Scientist: A tryptophan lies among charged side chains at this site on RKP, an E3 ubiquitin-protein ligase from Arabidopsis thaliana.

The target is: KLHGDLDVSVSQREGISVVHHGVGPPIVGLEEFSICGDIRIVKPPLVLESLALFSSARANACIWKGKWMYEVALETSGIQQLGWATLACPFTDQKGVGDADDSYAFDGRRVSKWNKEAEPYGQSWVAGDVIGCCIDLNCDEIYFYRNGVSLGAAFTGIRKLGPGFGYYPAISLSQGERCELNFGAYPF

The starting nanobody is: QVQLQESGGGLVQAGGSLRLSCTTSGFTFKHYAFSWFRQAPGEEREFVGAISWSGGETDYADSVKGRFTISRDNAKNTFYLQMNSLKTEDTAVYYCAADRGLEYYHSDEYDYWGQGTQVTVSS

Modelled complex:
Amino acid sequence: KLHGDLDVSVSQREGISVVHHGVGPPIVGLEEFSICGDIRIVKPPLVLESLALFSSARANACIWKGKWMYEVALETSGIQQLGWATLACPFTDQKGVGDADDSYAFDGRRVSKWNKEAEPYGQSWVAGDVIGCCIDLNCDEIYFYRNGVSLGAAFTGIRKLGPGFGYYPAISLSQGERCELNFGAYPF
Amino acid sequence: QVQLQESGGGLVQAGGSLRLSCTTSGFTFKHYAFSWFRQAPGEEREFVGAISWSGGETDYADSVKGRFTISRDNAKNTFYLQMNSLKTEDTAVYYCAADRGLEYYHSDEYDYWGQGTQVTVSS
Repeated sequence: KLHGDLDVSVSQREGISVVHHGVGPPIVGLEEFSICGDIRIVKPPLVLESLALFSSARANACIWKGKWMYEVALETSGIQQLGWATLACPFTDQKGVGDADDSYAFDGRRVSKWNKEAEPYGQSWVAGDVIGCCIDLNCDEIYFYRNGVSLGAAFTGIRKLGPGFGYYPAISLSQGERCELNFGAYPF
Repeated sequence: QVQLQESGGGLVQAGGSLRLSCTTSGFTFKHYAFSWFRQAPGEEREFVGAISWSGGETDYADSVKGRFTISRDNAKNTFYLQMNSLKTEDTAVYYCAADRGLEYYHSDEYDYWGQGTQVTVSS
């Protein structure tokens, strides 16, 4: 489904040229209308805290081709599910990023990756860590960084649905968890 | 709507065994750690045992170690307390509890609780 005519600027790192294939505003932020749960938002910078037992949110932009990376600076070190989801991915008080097959998450508290099921992945995280969340739709991979160091490919052969349907940065937070999002407004 | 429902309580002779079940609904069960607590009349609620979200870790109060075993069945959205070698001091209302944001803890920090089931151990 095509929605709007805006091209999404995809932040680049490490000299990689990225073709802009997405939908969203020129400056990416959070889609506040579709938040599931209850998230307190402070701007600037973009800091989120879950006030409900479990809350989920998406960015207001997505891509369906090319590469994109965003960063999450952890202010707390509990259960968070950081990653990517389609628009259609259901968020409820019980389901968040990585619970449905069209969403993918890293959870450094439980040291696991989630796509319907959990598998061991990555390293434990602590407050102050910066988690890089990367999607590469040229190679159909999702991978994560911790403080600039690769944790390796988390998911390969990720689901593709065609032009105009893409993956949004998406996060889920357990109660009291806080983080700061950087969609490219300042250097990674 | 999330729910926890205990079952399997009843009257049992000292030295006997009983298995409690906690059936859940409305949860994404695999994300949750689960615990059993008990409360005798006039006493504070006390921790009995817990099982982690993955099932790889369990913990027990010293008073029940070696006699009680907690387990979970993700396919049935149910977790269990197997109680063996029961003693009269095990008489209490037993509660199940669930939490996503915490691993497993003693008392009152759990997000969801069942209504309780009575276990009575006669001499």

How do they meet?

Colleague: Every structure and outcome here comes from a model's prediction of the interface, and none is measured. Numbering runs sequentially along each chain. The target's Trp114 touches the binder's Lys30 and His31 in CDR1 and Trp53 in CDR2, while CDR3 reaches target Leu53, Phe54 and Arg109.

Scientist: What does the first round, His31→Trp + Tyr32→Thr + Arg100→Tyr + Glu103→Tyr, do to the binder?

Colleague: The modelled interaction gets far weaker. His31 hydrogen-bonded to target Asp99 and Arg110, Tyr32 and Arg100 bonded to target Gln94, and Glu103 paired with target Arg109. The variant cannot be placed reliably. Losing that polar network is a plausible cause, but no single change is isolated.

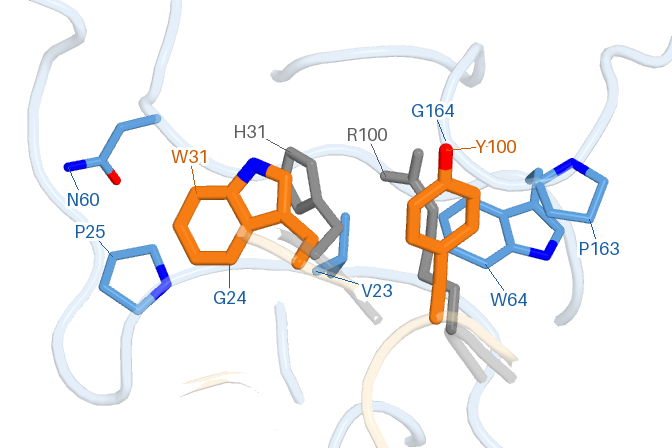
Arg100→Tyr and His31→Trp, with the old binder overlaid on the new pose, show old side chains in gray, new in orange, and target residues including Pro25, Asn60 and Trp64 in blue. In every panel, a dashed line is a polar contact in that particular model; only those that persist from model to model count as bonds in the text.

Scientist: What about Thr28→Tyr + Asp99→Glu?

Colleague: The modelled interaction is essentially unchanged. In CDR1, Tyr28 loses one of threonine's two hydrogen bonds with target Gln94 but adds packing against target Lys95 and Asp99. The binder's own residue 99 makes no lasting contact. Arg100 gains a salt bridge and Glu103 loses one, so the effects may cancel. The starting design stays.

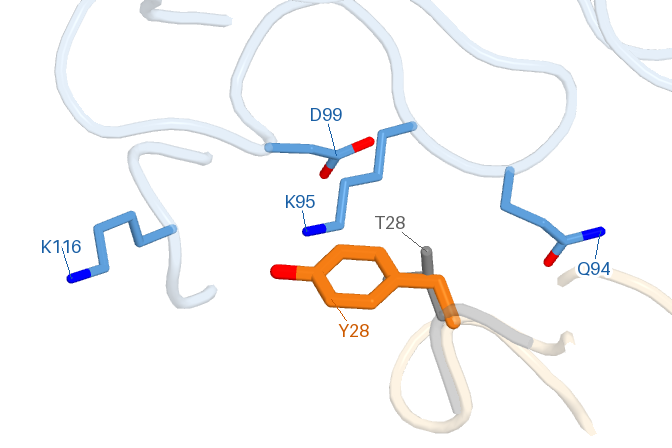
Thr28→Tyr appears beside target Gln94, Lys95, Asp99 and Lys116.

Scientist: And Lys30→Ser + Ser54→Tyr?

Colleague: That is computed to be very unfavorable. Lys30 lay against target Trp114, bonded to the backbone of Lys116 and formed a salt bridge with Glu117. Serine is probably too short to substitute, though a bulky ring at CDR2 position 54, previously without steady contacts, could also interfere. The new pose is too uncertain to tell.

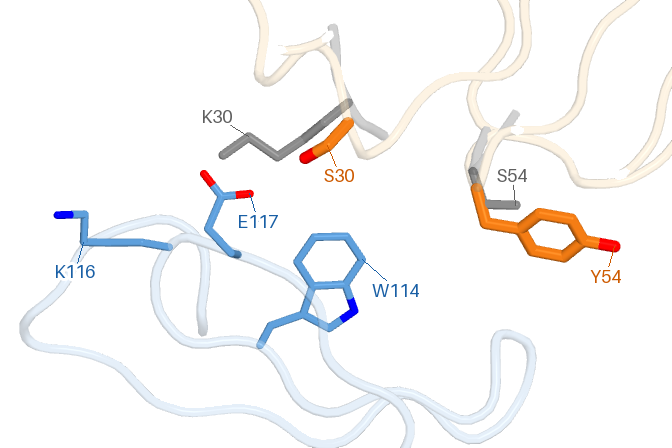
Lys30→Ser and Ser54→Tyr are shown with target Trp114, Lys116 and Glu117.

Scientist: How does Thr28→Tyr + Phe34→Met + Asp59→Tyr fare?

Colleague: The modelled interaction gets weaker. Tyr28 rests on target Lys95 and Asp99 and keeps only its backbone bond to Gln94. Positions 34 in CDR1 and 59 in CDR2 have no steady partner, but Lys30 loses its packing on target Trp114, as does Tyr32 on target Gln94, which may explain the decline.

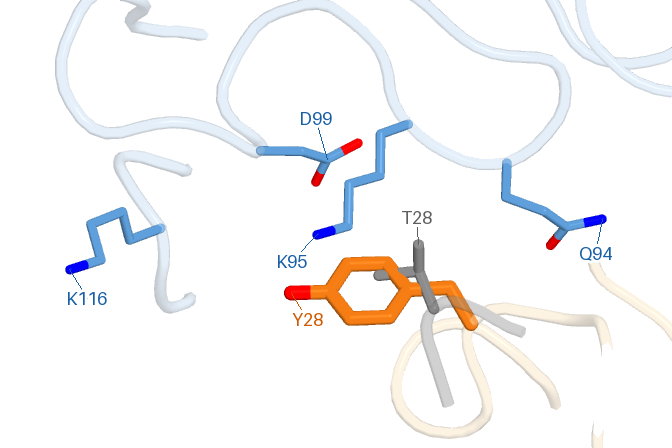
Target Gln94, Lys95, Asp99 and Lys116 are drawn around Thr28→Tyr.

Scientist: What of Thr28→Tyr + Phe34→Met + Asp59→Tyr + Gly101→Asp?

Colleague: This is computed to be slightly favorable against the start and becomes the best design so far. Only Asp101 in CDR3 distinguishes it from the previous round. Where glycine had no stable contact, aspartate touches target Ile79 and forms a salt bridge with Arg109, apparently outweighing the cost of the other three changes.

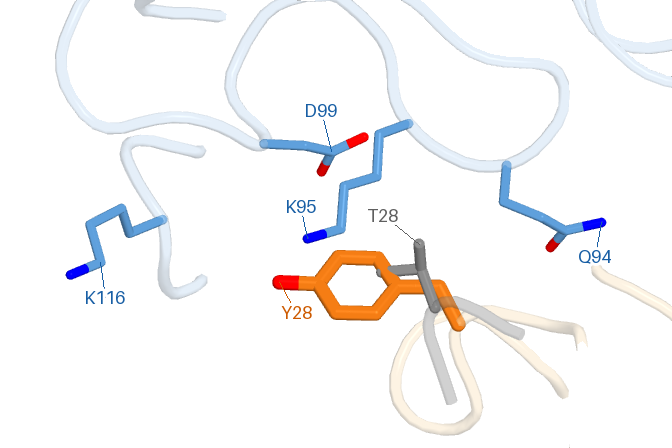
Thr28→Tyr is pictured with target Gln94, Lys95, Asp99 and Lys116.

Scientist: From there, what happens with Tyr28→Glu + His31→Lys?

Colleague: The modelled interaction becomes much weaker, with no dependable pose. Tyr28's ring is gone, along with the histidine that lay on target Trp114 and bridged Asp99 and Arg110. Histidine can both donate and accept hydrogen bonds, whereas lysine would bring positive charge near that arginine, a likely but unisolated cause.

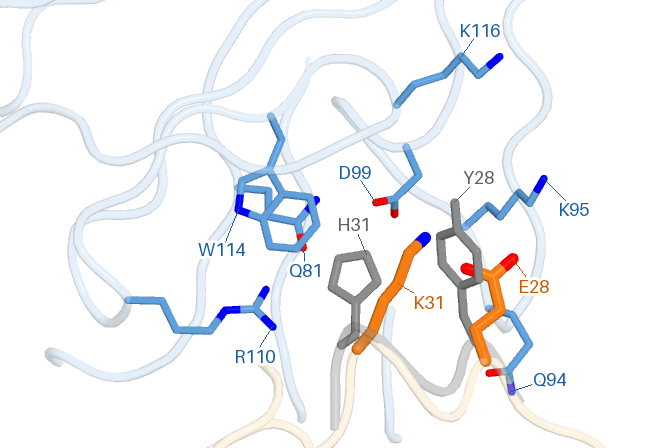
His31→Lys and Tyr28→Glu appear with target residues including Lys95, Asp99, Arg110 and Trp114.

Scientist: And Tyr28→Asp + Tyr105→Thr + Asp108→Ser?

Colleague: It is computed to be about neutral and is not kept. Asp28 gains a salt bridge with target Lys95, but loses the bond to Gln94 and sits near the target's negative Asp99. Lys30 also loses its salt bridge to target Glu117. Neither CDR3 position contacts the target steadily.

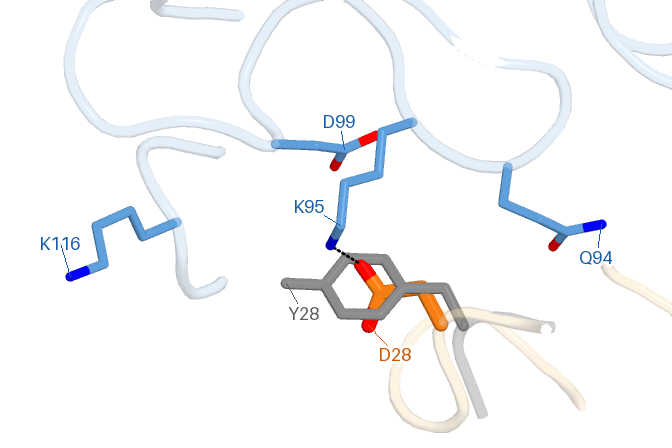
Tyr28→Asp is shown near target Gln94, Lys95, Asp99 and Lys116.

Scientist: What comes of Tyr28→Asp + Tyr59→Asp + Asp101→Gly + Glu103→Lys?

Colleague: That combination is computed to be unfavorable. Asp28 pairs with target Lys95 and keeps the backbone bond to Gln94, but both CDR3 salt bridges to target Arg109 disappear, and Lys103 finds no lasting partner. Removing both acids from that arginine may be the cost.

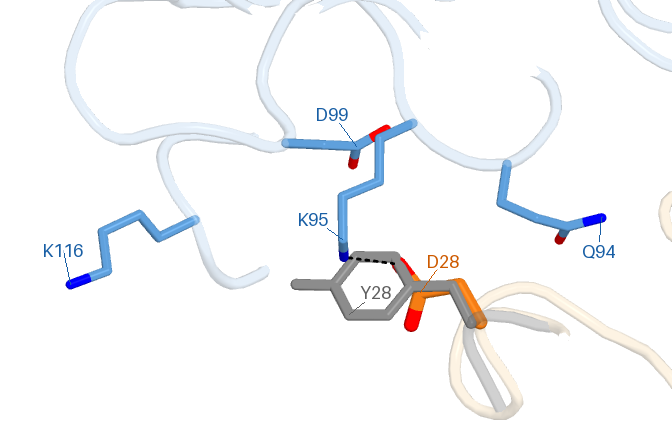
Target Gln94, Lys95, Asp99 and Lys116 accompany Tyr28→Asp.

Scientist: How about Tyr28→Glu + Asp101→Gly?

Colleague: The modelled interaction gets slightly weaker. Glu28 lies against target Gln94 and Lys95 without forming a salt bridge. Gly101 only grazes target Ile79 and cannot pair with Arg109, so a charge pair seems to go unreplaced.

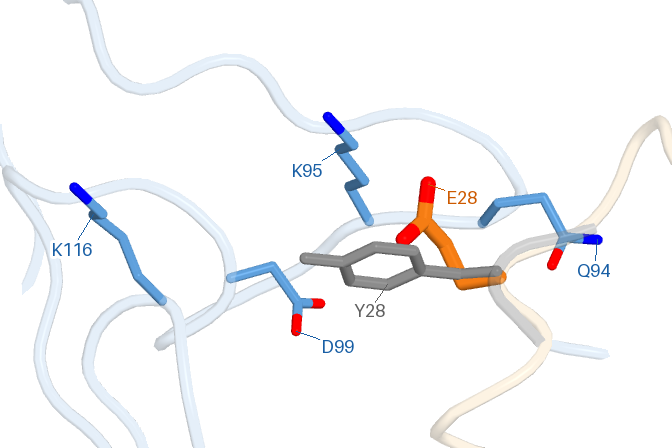
Tyr28→Glu is drawn with target Gln94, Lys95, Asp99 and Lys116.

Scientist: And Tyr28→Glu + Asp101→Gly + Leu102→Tyr?

Colleague: Here the modelled interaction is plainly weaker than in the best design so far. Tyr102 in CDR3 is the only difference from the previous round, so it appears to add a penalty. Yet it gains packing against target Arg109, and new hydrogen bonds form elsewhere. The contacts don't explain this result.

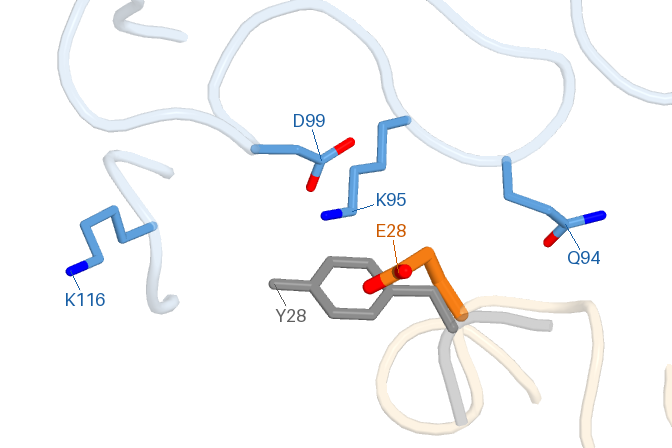
Tyr28→Glu appears among target Gln94, Lys95, Asp99 and Lys116.

Scientist: What about Tyr28→Asp + Met34→Phe + Asp101→Gly + His106→Ser?

Colleague: The modelled interaction gets stronger, making this the best design so far. Asp28 combines the salt bridge to target Lys95 with packing and a backbone bond to Gln94. With Phe34 restored, Lys30 again lies on target Trp114 and Tyr32 on target Gln94, so phenylalanine may support CDR1's shape. Salt bridges to target Arg109 and Glu117 are lost, and position 106 in CDR3 has no steady contact. No change earns the credit alone.

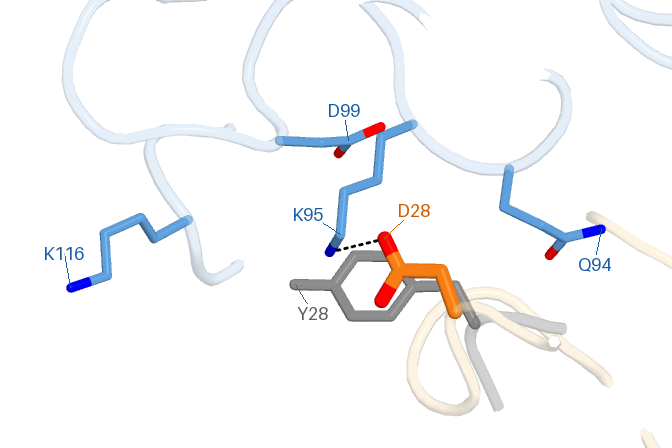
Tyr28→Asp is pictured beside target Gln94, Lys95, Asp99 and Lys116.

Scientist: On that design, what does His31→Tyr + Tyr32→Gln do?

Colleague: It is computed to be strongly unfavorable, and the binder's placement becomes uncertain. Tyrosine may be too large for histidine's spot among target Asp99, Arg110 and Trp114, while glutamine lacks the ring that rested on target Gln94.

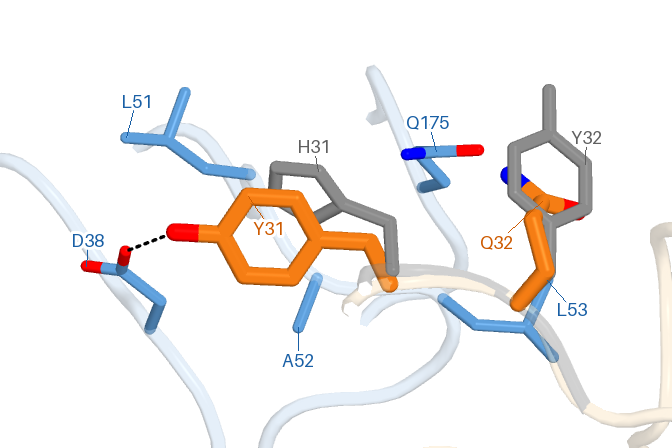
His31→Tyr and Tyr32→Gln, with the old binder overlaid on the new pose, appear with target Asp38, Leu51, Ala52, Leu53 and Gln175.

Scientist: And Phe27→Met + Asp28→Tyr + Arg100→Glu?

Colleague: The modelled interaction gets far weaker, leaving no trustworthy pose. Arg100 lay on target Phe54, bonded to Gln81 and the Gln94 backbone, and paired with target Asp99. Reversing its charge there is the likeliest problem, although Asp28's salt bridge also goes, as does Phe27's light touch on target Gln94.

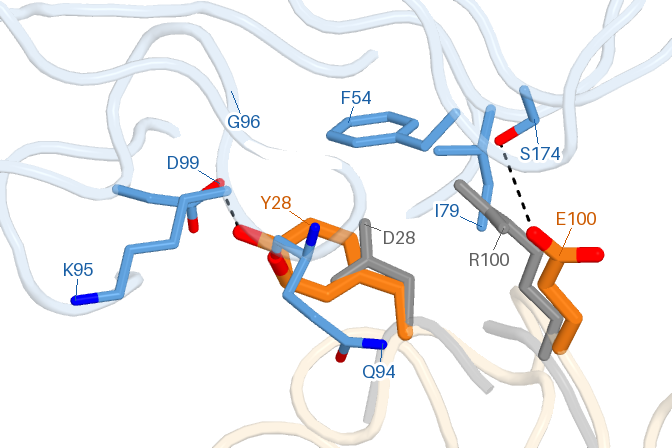
Asp28→Tyr and Arg100→Glu, with the old binder overlaid on the new pose, appear with target residues including Phe54, Gln94, Lys95 and Asp99.

Scientist: How does Ser35→Gly + Tyr105→Thr + Ser107→Ala fare?

Colleague: It is computed to be favorable, and all three changes are kept. None of these positions, one in CDR1 and two in CDR3, contacts the target steadily before or after. Leu102 now settles against target Ile79 and Arg109, suggesting an indirect effect on loop shape.

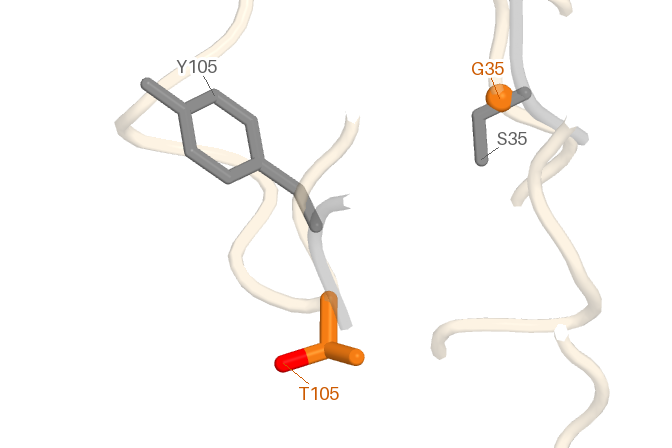
Ser35→Gly and Tyr105→Thr are shown with no target residue near enough to draw.

Scientist: Which design is best overall?

Colleague: That one, with a modelled interaction far stronger than the start's. It carries Thr28→Asp + Ser35→Gly + Asp59→Tyr + Tyr105→Thr + His106→Ser + Ser107→Ala.

Its sequence is: QVQLQESGGGLVQAGGSLRLSCTTSGFDFKHYAFGWFRQAPGEEREFVGAISWSGGETYYADSVKGRFTISRDNAKNTFYLQMNSLKTEDTAVYYCAADRGLEYTSADEYDYWGQGTQVTVSS

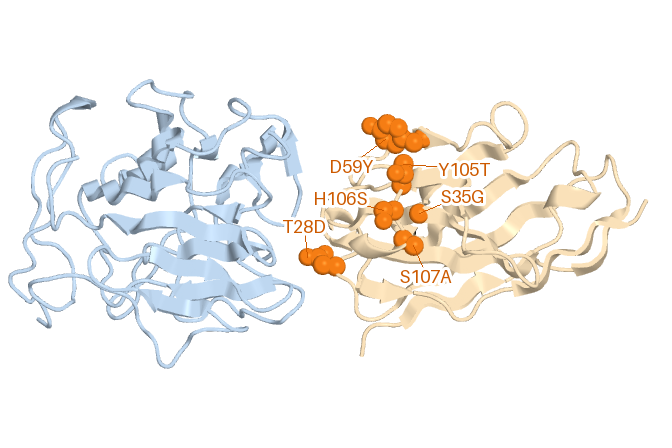
The whole complex shows the target in pale blue and the binder in pale orange, with side chains that differ from the start as orange spheres.

Scientist: So what does this target want?

Colleague: The predictions favor His31 bridging target Asp99 and Arg110, with long Lys30 and aromatic Trp53 against target Trp114, though Trp53 is never varied. They favor Tyr32 on target Gln94, a positive Arg100 near target Asp99 and, in the right background, a short acid at 28 beside target Lys95, with Phe34 retained. Target Ile79 and Arg109 can be met by either Asp101 or Leu102. They argue against tyrosine at 102 and against replacing Lys30, His31 or Arg100, although those three are only ever changed alongside other residues.